A lone tryptophan, set in a helix beside several tyrosine-rich strands and a loop, marked the binding site on this KTSC domain-containing protein from Flavobacterium.

Target sequence: MKLFEFLKLTEEEQYTATWKKGAYVDLYLKDNIAIELYTINNFYVEIYYERYTTERLYKKTFKQGELLDKYLDRIHLKTNPNI

Starting nanobody: EVQLVESGGGLVQPGGSLTLSCAASGFTFSNYYMAWYRQAPGKKRELVAGVQISGDTMYMDSVKGRFTISRDNAKNSVYLQMNSLRAEDTAVYYCAAGYGPGLYGPYDYWGQGTLVTVSS

Computed backbone of the complex, before any changes:
């Protein structure tokens, strides 16, 4: 599944595709937030949860690649230089 | 068709121990990650512990060191050994099964629950 195909899905279909077709990469825990990182082909999805109830909050989608990485790097440097 | 049946709940004194069991049927158990949740009266249901298909385990801080989750794929069962029980552990405990690689969601199947009461 390509990123543009994923983005045409409804919000709920994007979650389902991430859980059923994504490969799990990592779990990140901070305060009351849990973040699960998934890969789908050449792009990533982060799913944010409430840490203890596991209530789903929202997700973020981003692509790895030289062209897209440079764009994401510039955004990170402008908005969050010290993650 | 699909069933998760919890057992082993009951009344226990503070400091005591219980073993919860969850027997699964109607799906390919070895392909599912398993978890225990609990819900105290008037509170939202919360994750207690999980076990991945690899056997890797995860525990909430409130139970780490006191509770042990395990699975037996040959018996289609998941267990929760609860030691050093406290009053705040009083809740209905639910077995849950999810298909996929993550620990946080989604869970496809839920049991009916088994009551654990920790009372002095």
């Amino acid at each position: 599944m390509k990123l543009f195909e994923f983005l045409k899905l409804t919000e709920e279909e994007q979650y389902t595709a991430t859980w059923k077709k994504g490969a799990y990469v990592d779990l990140y825990l901070k305060d009351n937030i849990a973040i699960e990182l998934y890969t789908i082909n050449n792009f990533y999805v982060e799913i944010y949860y409430e840490r203890y109830t596991t209530e789903r909050l929202y997700k973020k989608t981003f692509k790895q690649g030289e062209l897209l990485d440079k764009y994401l790097d510039r955004i990170h440097l402008k908005t969050n230089p010290n993650i | 068709e699909v069933q998760l049946v919890e057992s082993g709940g009951g009344l226990v004194q503070p400091g005591g121990s219980l073993t919860l069991s969850c027997a699964a049927s109607g799906f390919t158990f070895s392909n599912y990650y398993m978890a225990w949740y609990r819900q105290a009266p008037g509170k939202k249901r919360e994750l207690v512990a999980g076990v991945q298909i690899s056997g890797d385990t995860m525990y909430m801080d409130s139970v780490k060191g006191r509770f042990t989750i395990s699975r037996d794929n040959a018996k289609n069962s998941v267990y929760l050994q609860m030691n050093s029980l406290r009053a705040e552990d009083t809740a209905v405990y639910y077995c849950a099964a999810g298909y996929g690689p993550g620990l946080y969601g989604p869970y496809d199947y839920w049991g009916q629950g088994t009551l654990v009461t920790v009372s002095s």

All structures and binding changes were computed, with nothing measured in a laboratory. Numbering is sequential along each chain rather than by antibody convention.

In the starting model, binder framework residues Y37, K44, L47, M60 and D61 met the target's R51–T54 loop, while CDR3 lay across the strands and reached target W19. Each trial made substitutions in the reference, meaning the best binder so far, and only variants that outperformed it were carried forward.

## Trial 1: positions 102 and 108

G102->I replaced a CDR3 glycine that grazed target Y24, E36 and Y38, while D108->N altered a residue with no lasting contact. Predicted binding was reduced. No reliable pose emerged, though a branched side chain may have fitted poorly so close to the strands.

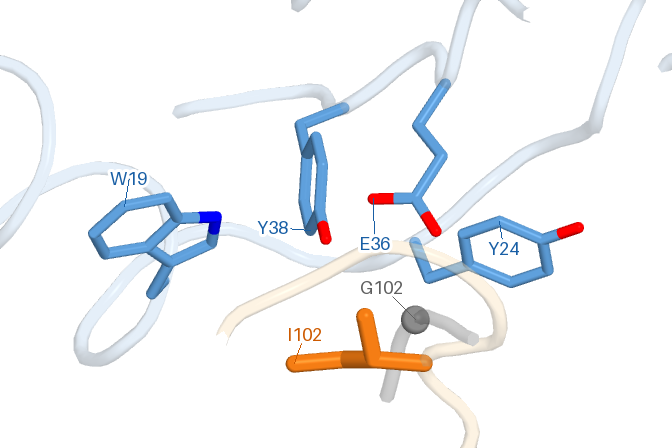
G102->I near target W19, Y24, E36 and Y38, with the old residue gray, the new one orange and target residues blue. Dashes in these pictures mark polar contacts in a single prediction; the text counts only contacts that most of the models share.

## Trial 2: positions 99 and 104

Y99->K and Y104->R removed two CDR3 tyrosines. The first only brushed target K20. The second rested against target L27, A34, E36, Y49, R51 and T54, hydrogen-bonding to the R51 backbone and, through its own backbone, to E36. The variant underperformed badly in silico. Its placement was uncertain, but arginine's charge probably suited that partly hydrophobic pocket poorly.

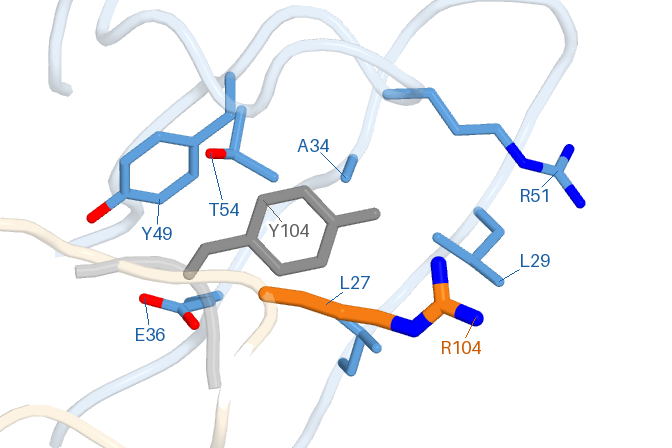
Y104->R among target L27, A34, E36, Y49, R51 and T54.

## Trial 3: positions 104 and 106

Y104->F took the hydroxyl off the pocket tyrosine, and P106->S replaced a proline lying against target W19. The pair reduced predicted binding. Contacts could not be assigned; a lost hydrogen bond, a looser loop or both may have been responsible.

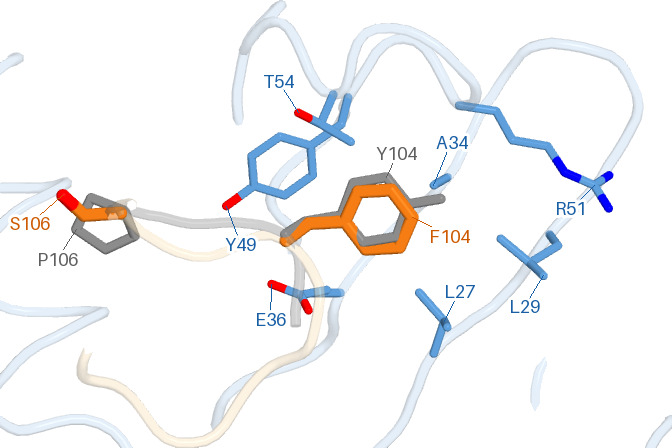
Y104->F and P106->S, with target L27, E36, Y49 and R51.

## Trial 4: valine and tyrosine

Y104->V shortened the pocket residue, while P106->Y put an aromatic ring at the position facing target W19. Predicted binding was sharply reduced, and the model settled on no pose. Valine was probably too short to fill the space the ring had occupied.

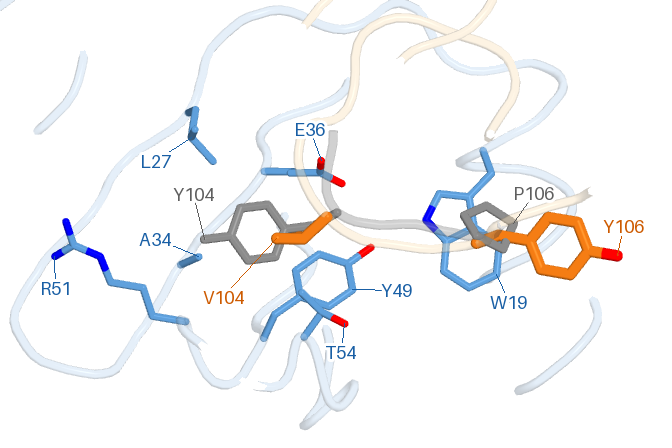
Y104->V and P106->Y, with target W19, L27, E36 and Y49.

## Trial 5: positions 102 and 104

G102->D added an acid where glycine had skimmed target E36, and Y104->F again removed the pocket hydroxyl. This variant underperformed by a wide margin in silico. Without a dependable pose, repulsion between the aspartate and target E36 remained only a plausible contributor.

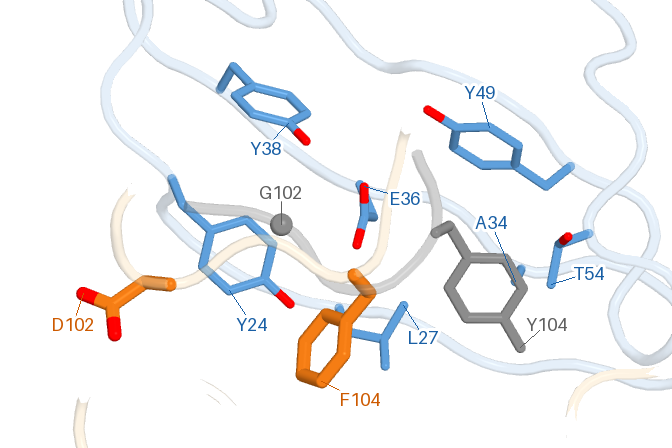
Y104->F and G102->D laid onto the reference pose, near target Y24, E36, Y38 and Y49.

## Trial 6: asparagine and phenylalanine

Y104->N put a small amide in the pocket position, and P106->F replaced the proline against target W19. The result was greatly reduced predicted binding. The binder could not be placed confidently, perhaps because asparagine offered little surface to target L27, A34 and Y49.

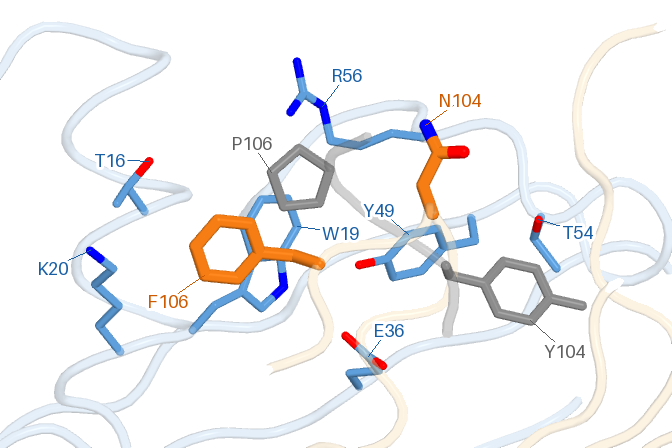
Y104->N and P106->F, with target W19, K20, E36 and Y49.

## Trial 7: positions 58 and 102

M58->L changed a CDR2 residue at the edge of target L27, and G102->K replaced the glycine near target Y24, E36 and Y38. Predicted binding improved, and this became the reference.

Binder K102 lay against target Y24 and Y38 and hydrogen-bonded to the W19 backbone, while binder L58 lightly touched target L27 and L29. Binder G105 gained a backbone hydrogen bond to target E36, and binder P101 lost its packing against target Y38. Lysine's flexible stem may have suited the aromatic surface, but either substitution could have supplied the gain.

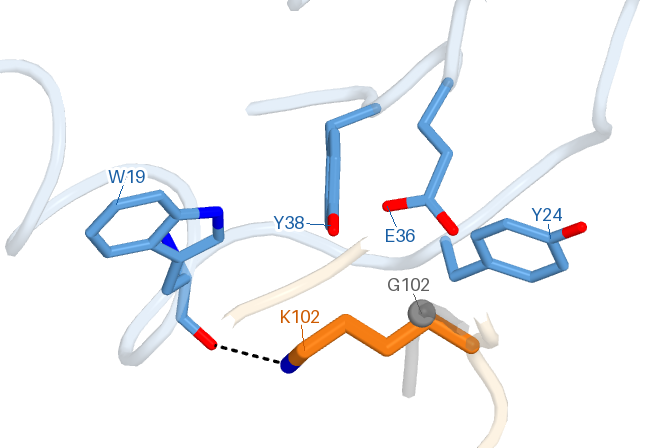
G102->K beside target W19, Y24, E36 and Y38.

## Trial 8: two leucines

K102->L removed the amine that reached the target W19 backbone, and Y104->L replaced the pocket ring, which now also touched target L29. In silico, the variant underperformed severely. No trustworthy pose formed, suggesting that hydrophobicity alone could not replace the shapes and hydrogen bonds of these side chains.

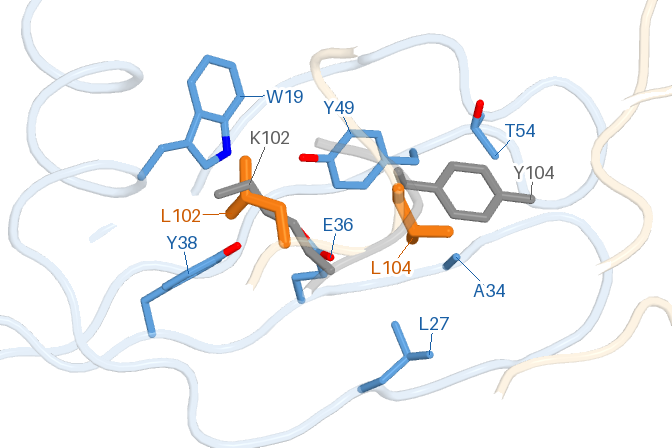
Y104->L and K102->L, with target W19, L27, E36, Y38 and Y49.

## Trial 9: serine and glycine

K102->S trimmed the side chain lying on target Y24 and Y38, and Y104->G deleted the one in the pocket. Predicted binding was much reduced. The arrangement was unresolved, probably reflecting the loss of packing surface at both positions.

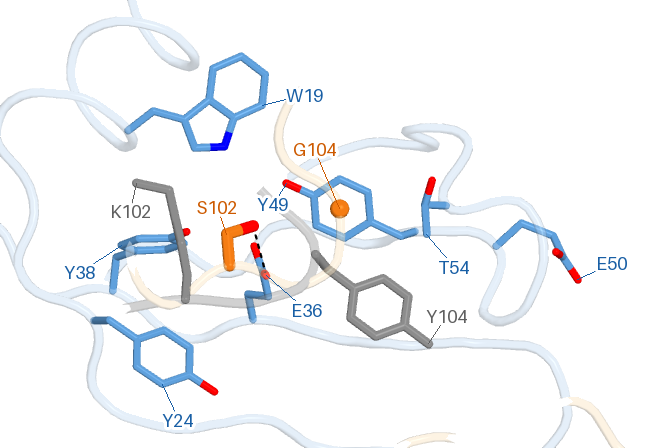
Y104->G and K102->S, with target W19, Y24, E36, Y38 and Y49.

## Trial 10: positions 104 to 106

Y104->G, G105->S and P106->A changed the pocket tyrosine, the glycine bonded to target E36 and the proline against target W19. Together they strongly reduced predicted binding. No pose was reliable; an emptied pocket and a more flexible loop were likely causes.

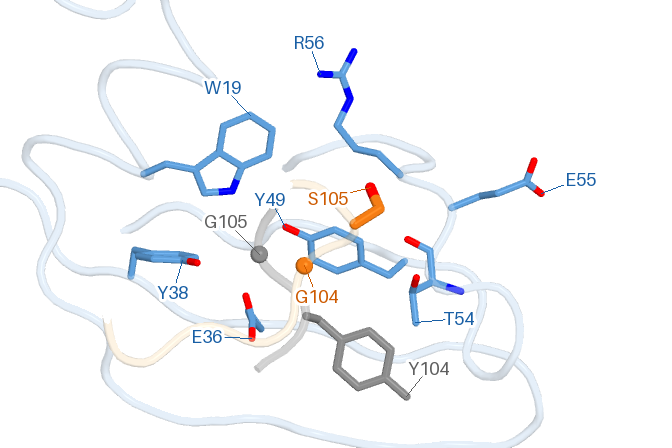
Y104->G and G105->S laid onto the reference pose, near target W19, E36, Y49 and T54.

## Trial 11: positions 33, 56 and 102

Y33->K in CDR1 and D56->S in CDR2 changed residues without persistent contacts. K102->G removed the lysine touching target W19, Y24 and Y38. The variant outperformed the reference in silico and replaced it.

The restored glycine only grazed the target. Binder L58 settled against target L27 and binder Y99 against target K20, while a salt bridge from binder K44 to target E55 disappeared. These contacts did not clearly explain the gain, though the lysine at 102 was dispensable in this combination.

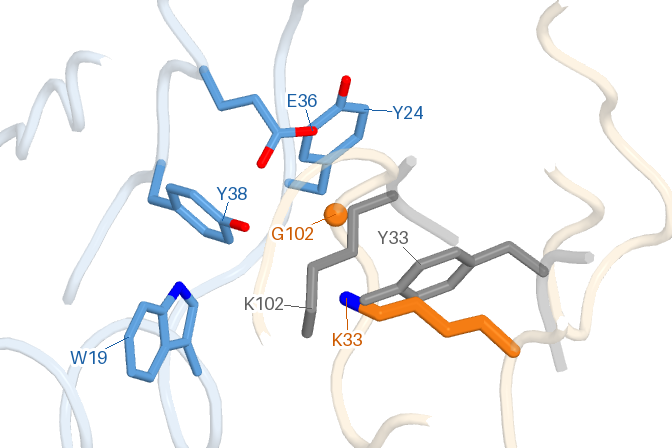
K102->G and Y33->K, with target W19, Y24, E36 and Y38.

## Trial 12: positions 58, 102 and 103

L58->E put a charge on the residue against target L27, G102->R enlarged the glycine near target Y24, and L103->F changed a residue whose backbone bonded to target E36. Predicted binding was heavily reduced. The pose was uncertain, but an acid beside leucine or crowding in CDR3 could have contributed.

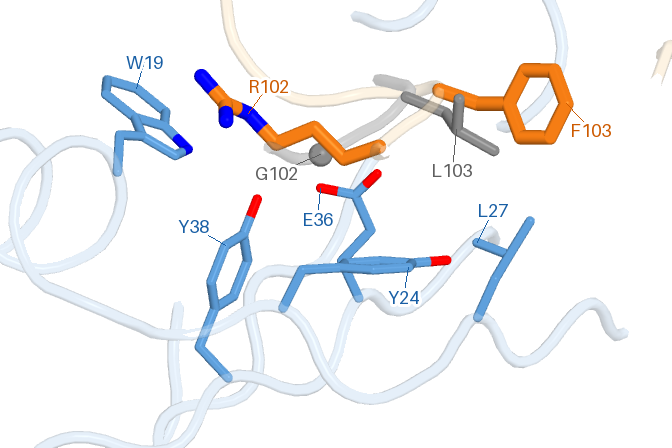
G102->R and L103->F, with target W19, Y24, L27, E36 and Y38.

## Trial 13: positions 99, 101 and 102

Y99->R replaced the tyrosine against target K20, P101->I the proline against target Y24 and Y38, and G102->M the adjoining glycine. The combination greatly underperformed in silico and yielded no convincing pose. Losing proline may have disturbed the loop's shape, and arginine may have been repelled by target K20.

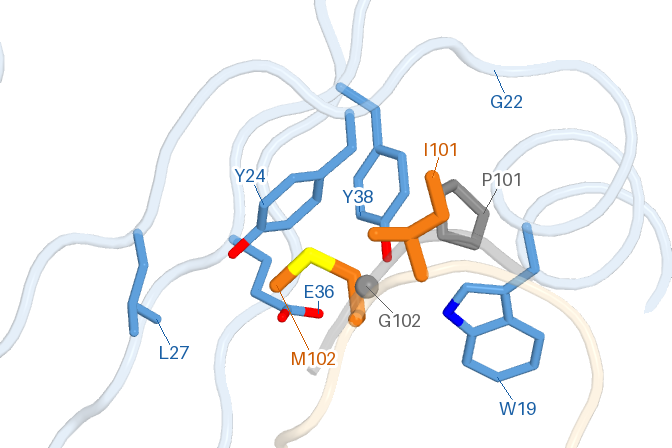
P101->I and G102->M laid onto the reference pose, near target W19, Y24, E36 and Y38.

## Trial 14: positions 99 and 105

Y99->E replaced the ring against target K20, and G105->K extended a glycine in faint contact with target W19, E36 and Y49. Predicted binding was improved, so both substitutions entered the reference.

Binder K105 rested on target W19, while binder E99 held no stable contact, even with target K20. Lysine can lay its aliphatic stem and positive charge against an indole ring, a plausible source of the gain, although neither substitution was tested alone.

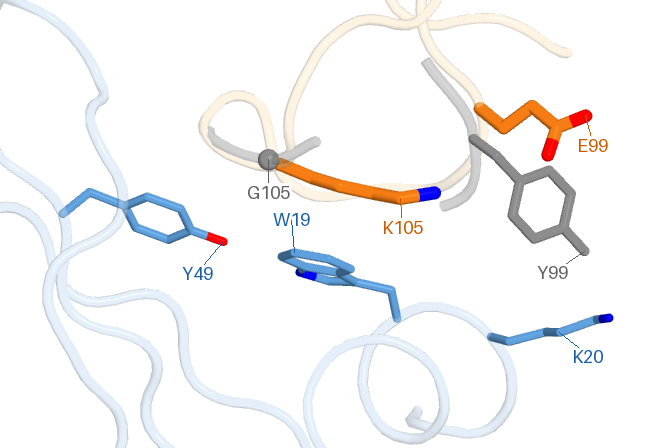
G105->K and Y99->E, with target W19, K20 and Y49.

## Trial 15: positions 104 and 105

Y104->F removed the hydroxyl bonded to the target R51 backbone, and K105->G removed the side chain on target W19. The variant underperformed in silico.

Binder F104 stayed in the pocket and kept its backbone bond to target E36, but lost the R51 hydrogen bond and the L29 contact. Binder G105 merely brushed target W19 and Y49, while binder P101 gained packing against target Y38. Losses at either substituted position could account for the decline.

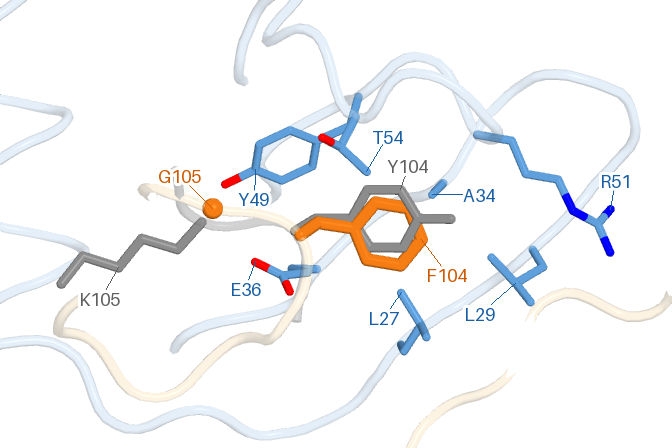
Y104->F and K105->G, with target L27, L29, E36, Y49 and R51.

## Trial 16: positions 52 and 102

Q52->L in CDR2 and G102->Y changed two residues that lightly touched target Y24, the glycine also skimming E36 and Y38. Predicted binding was steeply reduced.

Binder Y102 pressed against target W19, Y24 and Y38 and hydrogen-bonded to the W19 and G22 backbones. However, binder L52 found no steady partner, and binder L58 and P101 lost their packing against target L27 and Y24, respectively. The new ring may have won its contacts by displacing others.

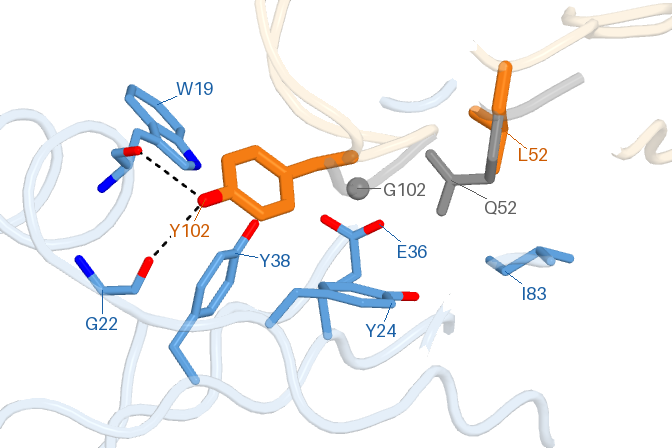
G102->Y and Q52->L, with target W19, G22, Y24 and Y38.

## Trial 17: positions 102, 104 and 105

G102->S added a hydroxyl near target E36, Y104->F removed the one bonded to target R51, and K105->G stripped the side chain lying on target W19. This design underperformed markedly in silico.

Binder S102 hydrogen-bonded to target E36, but the backbones of binder L103 and F104 no longer did. Only the serine separated this variant from the milder loss in trial 15, suggesting that it competed with the backbone for that carboxylate.

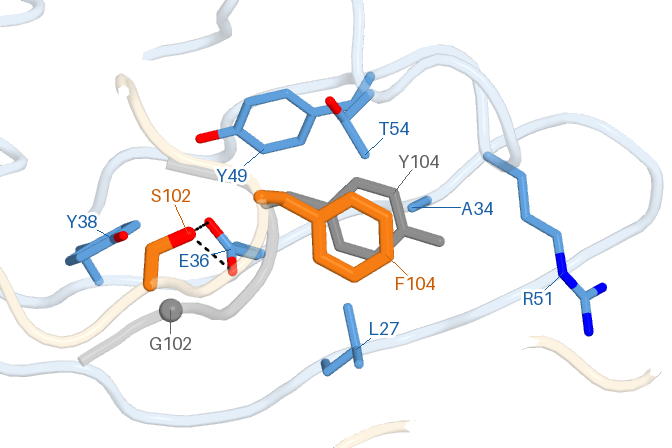
Y104->F and G102->S, with target L27, E36, Y38, Y49 and R51.

## What the predictions favor

The best design came from trial 14. It carried Y33->K, D56->S, M58->L, Y99->E and G105->K, had a confidently modelled interface, and far outperformed the starting nanobody in silico.

Final sequence: EVQLVESGGGLVQPGGSLTLSCAASGFTFSNYKMAWYRQAPGKKRELVAGVQISGSTLYMDSVKGRFTISRDNAKNSVYLQMNSLRAEDTAVYYCAAGEGPGLYKPYDYWGQGTLVTVSS

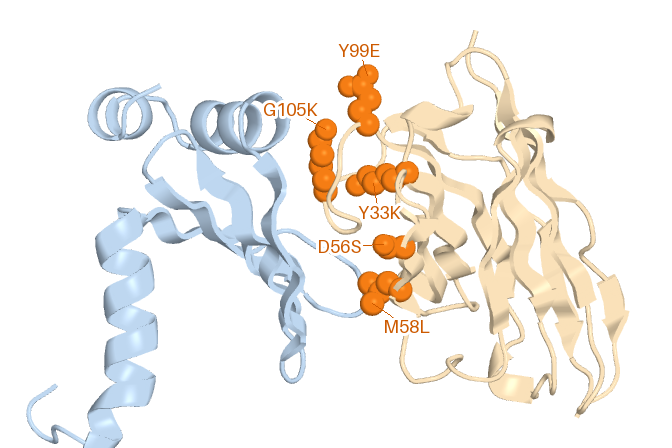
The final complex, with the target pale blue, the binder pale orange and side chains that differ from the start as orange spheres.

The predictions favor tyrosine at binder position 104, its ring among target L27, L29, A34 and Y49 and its hydroxyl reaching the R51 backbone. Every variant lacking it underperformed, though each carried other substitutions too. They also favor backbone bonds from binder 103 and 104 to target E36, lysine at 105 and proline at 106 against target W19, proline at 101 against target Y24, and leucine at 58 against target L27.

The framework contacts were never substituted, but held the target loop in the final model: binder Y37 hydrogen-bonded to target T54, binder L47 paired backbones with target Y52, and binder D61 formed a salt bridge with target R51.

Glycine appears the safest choice at binder 102, where lysine was the only alternative found in an improved design. The models argue against shrinking or charging the pocket residue, replacing the CDR3 prolines, and adding contacts that displace existing packing or draw target E36 away from the binder's backbone.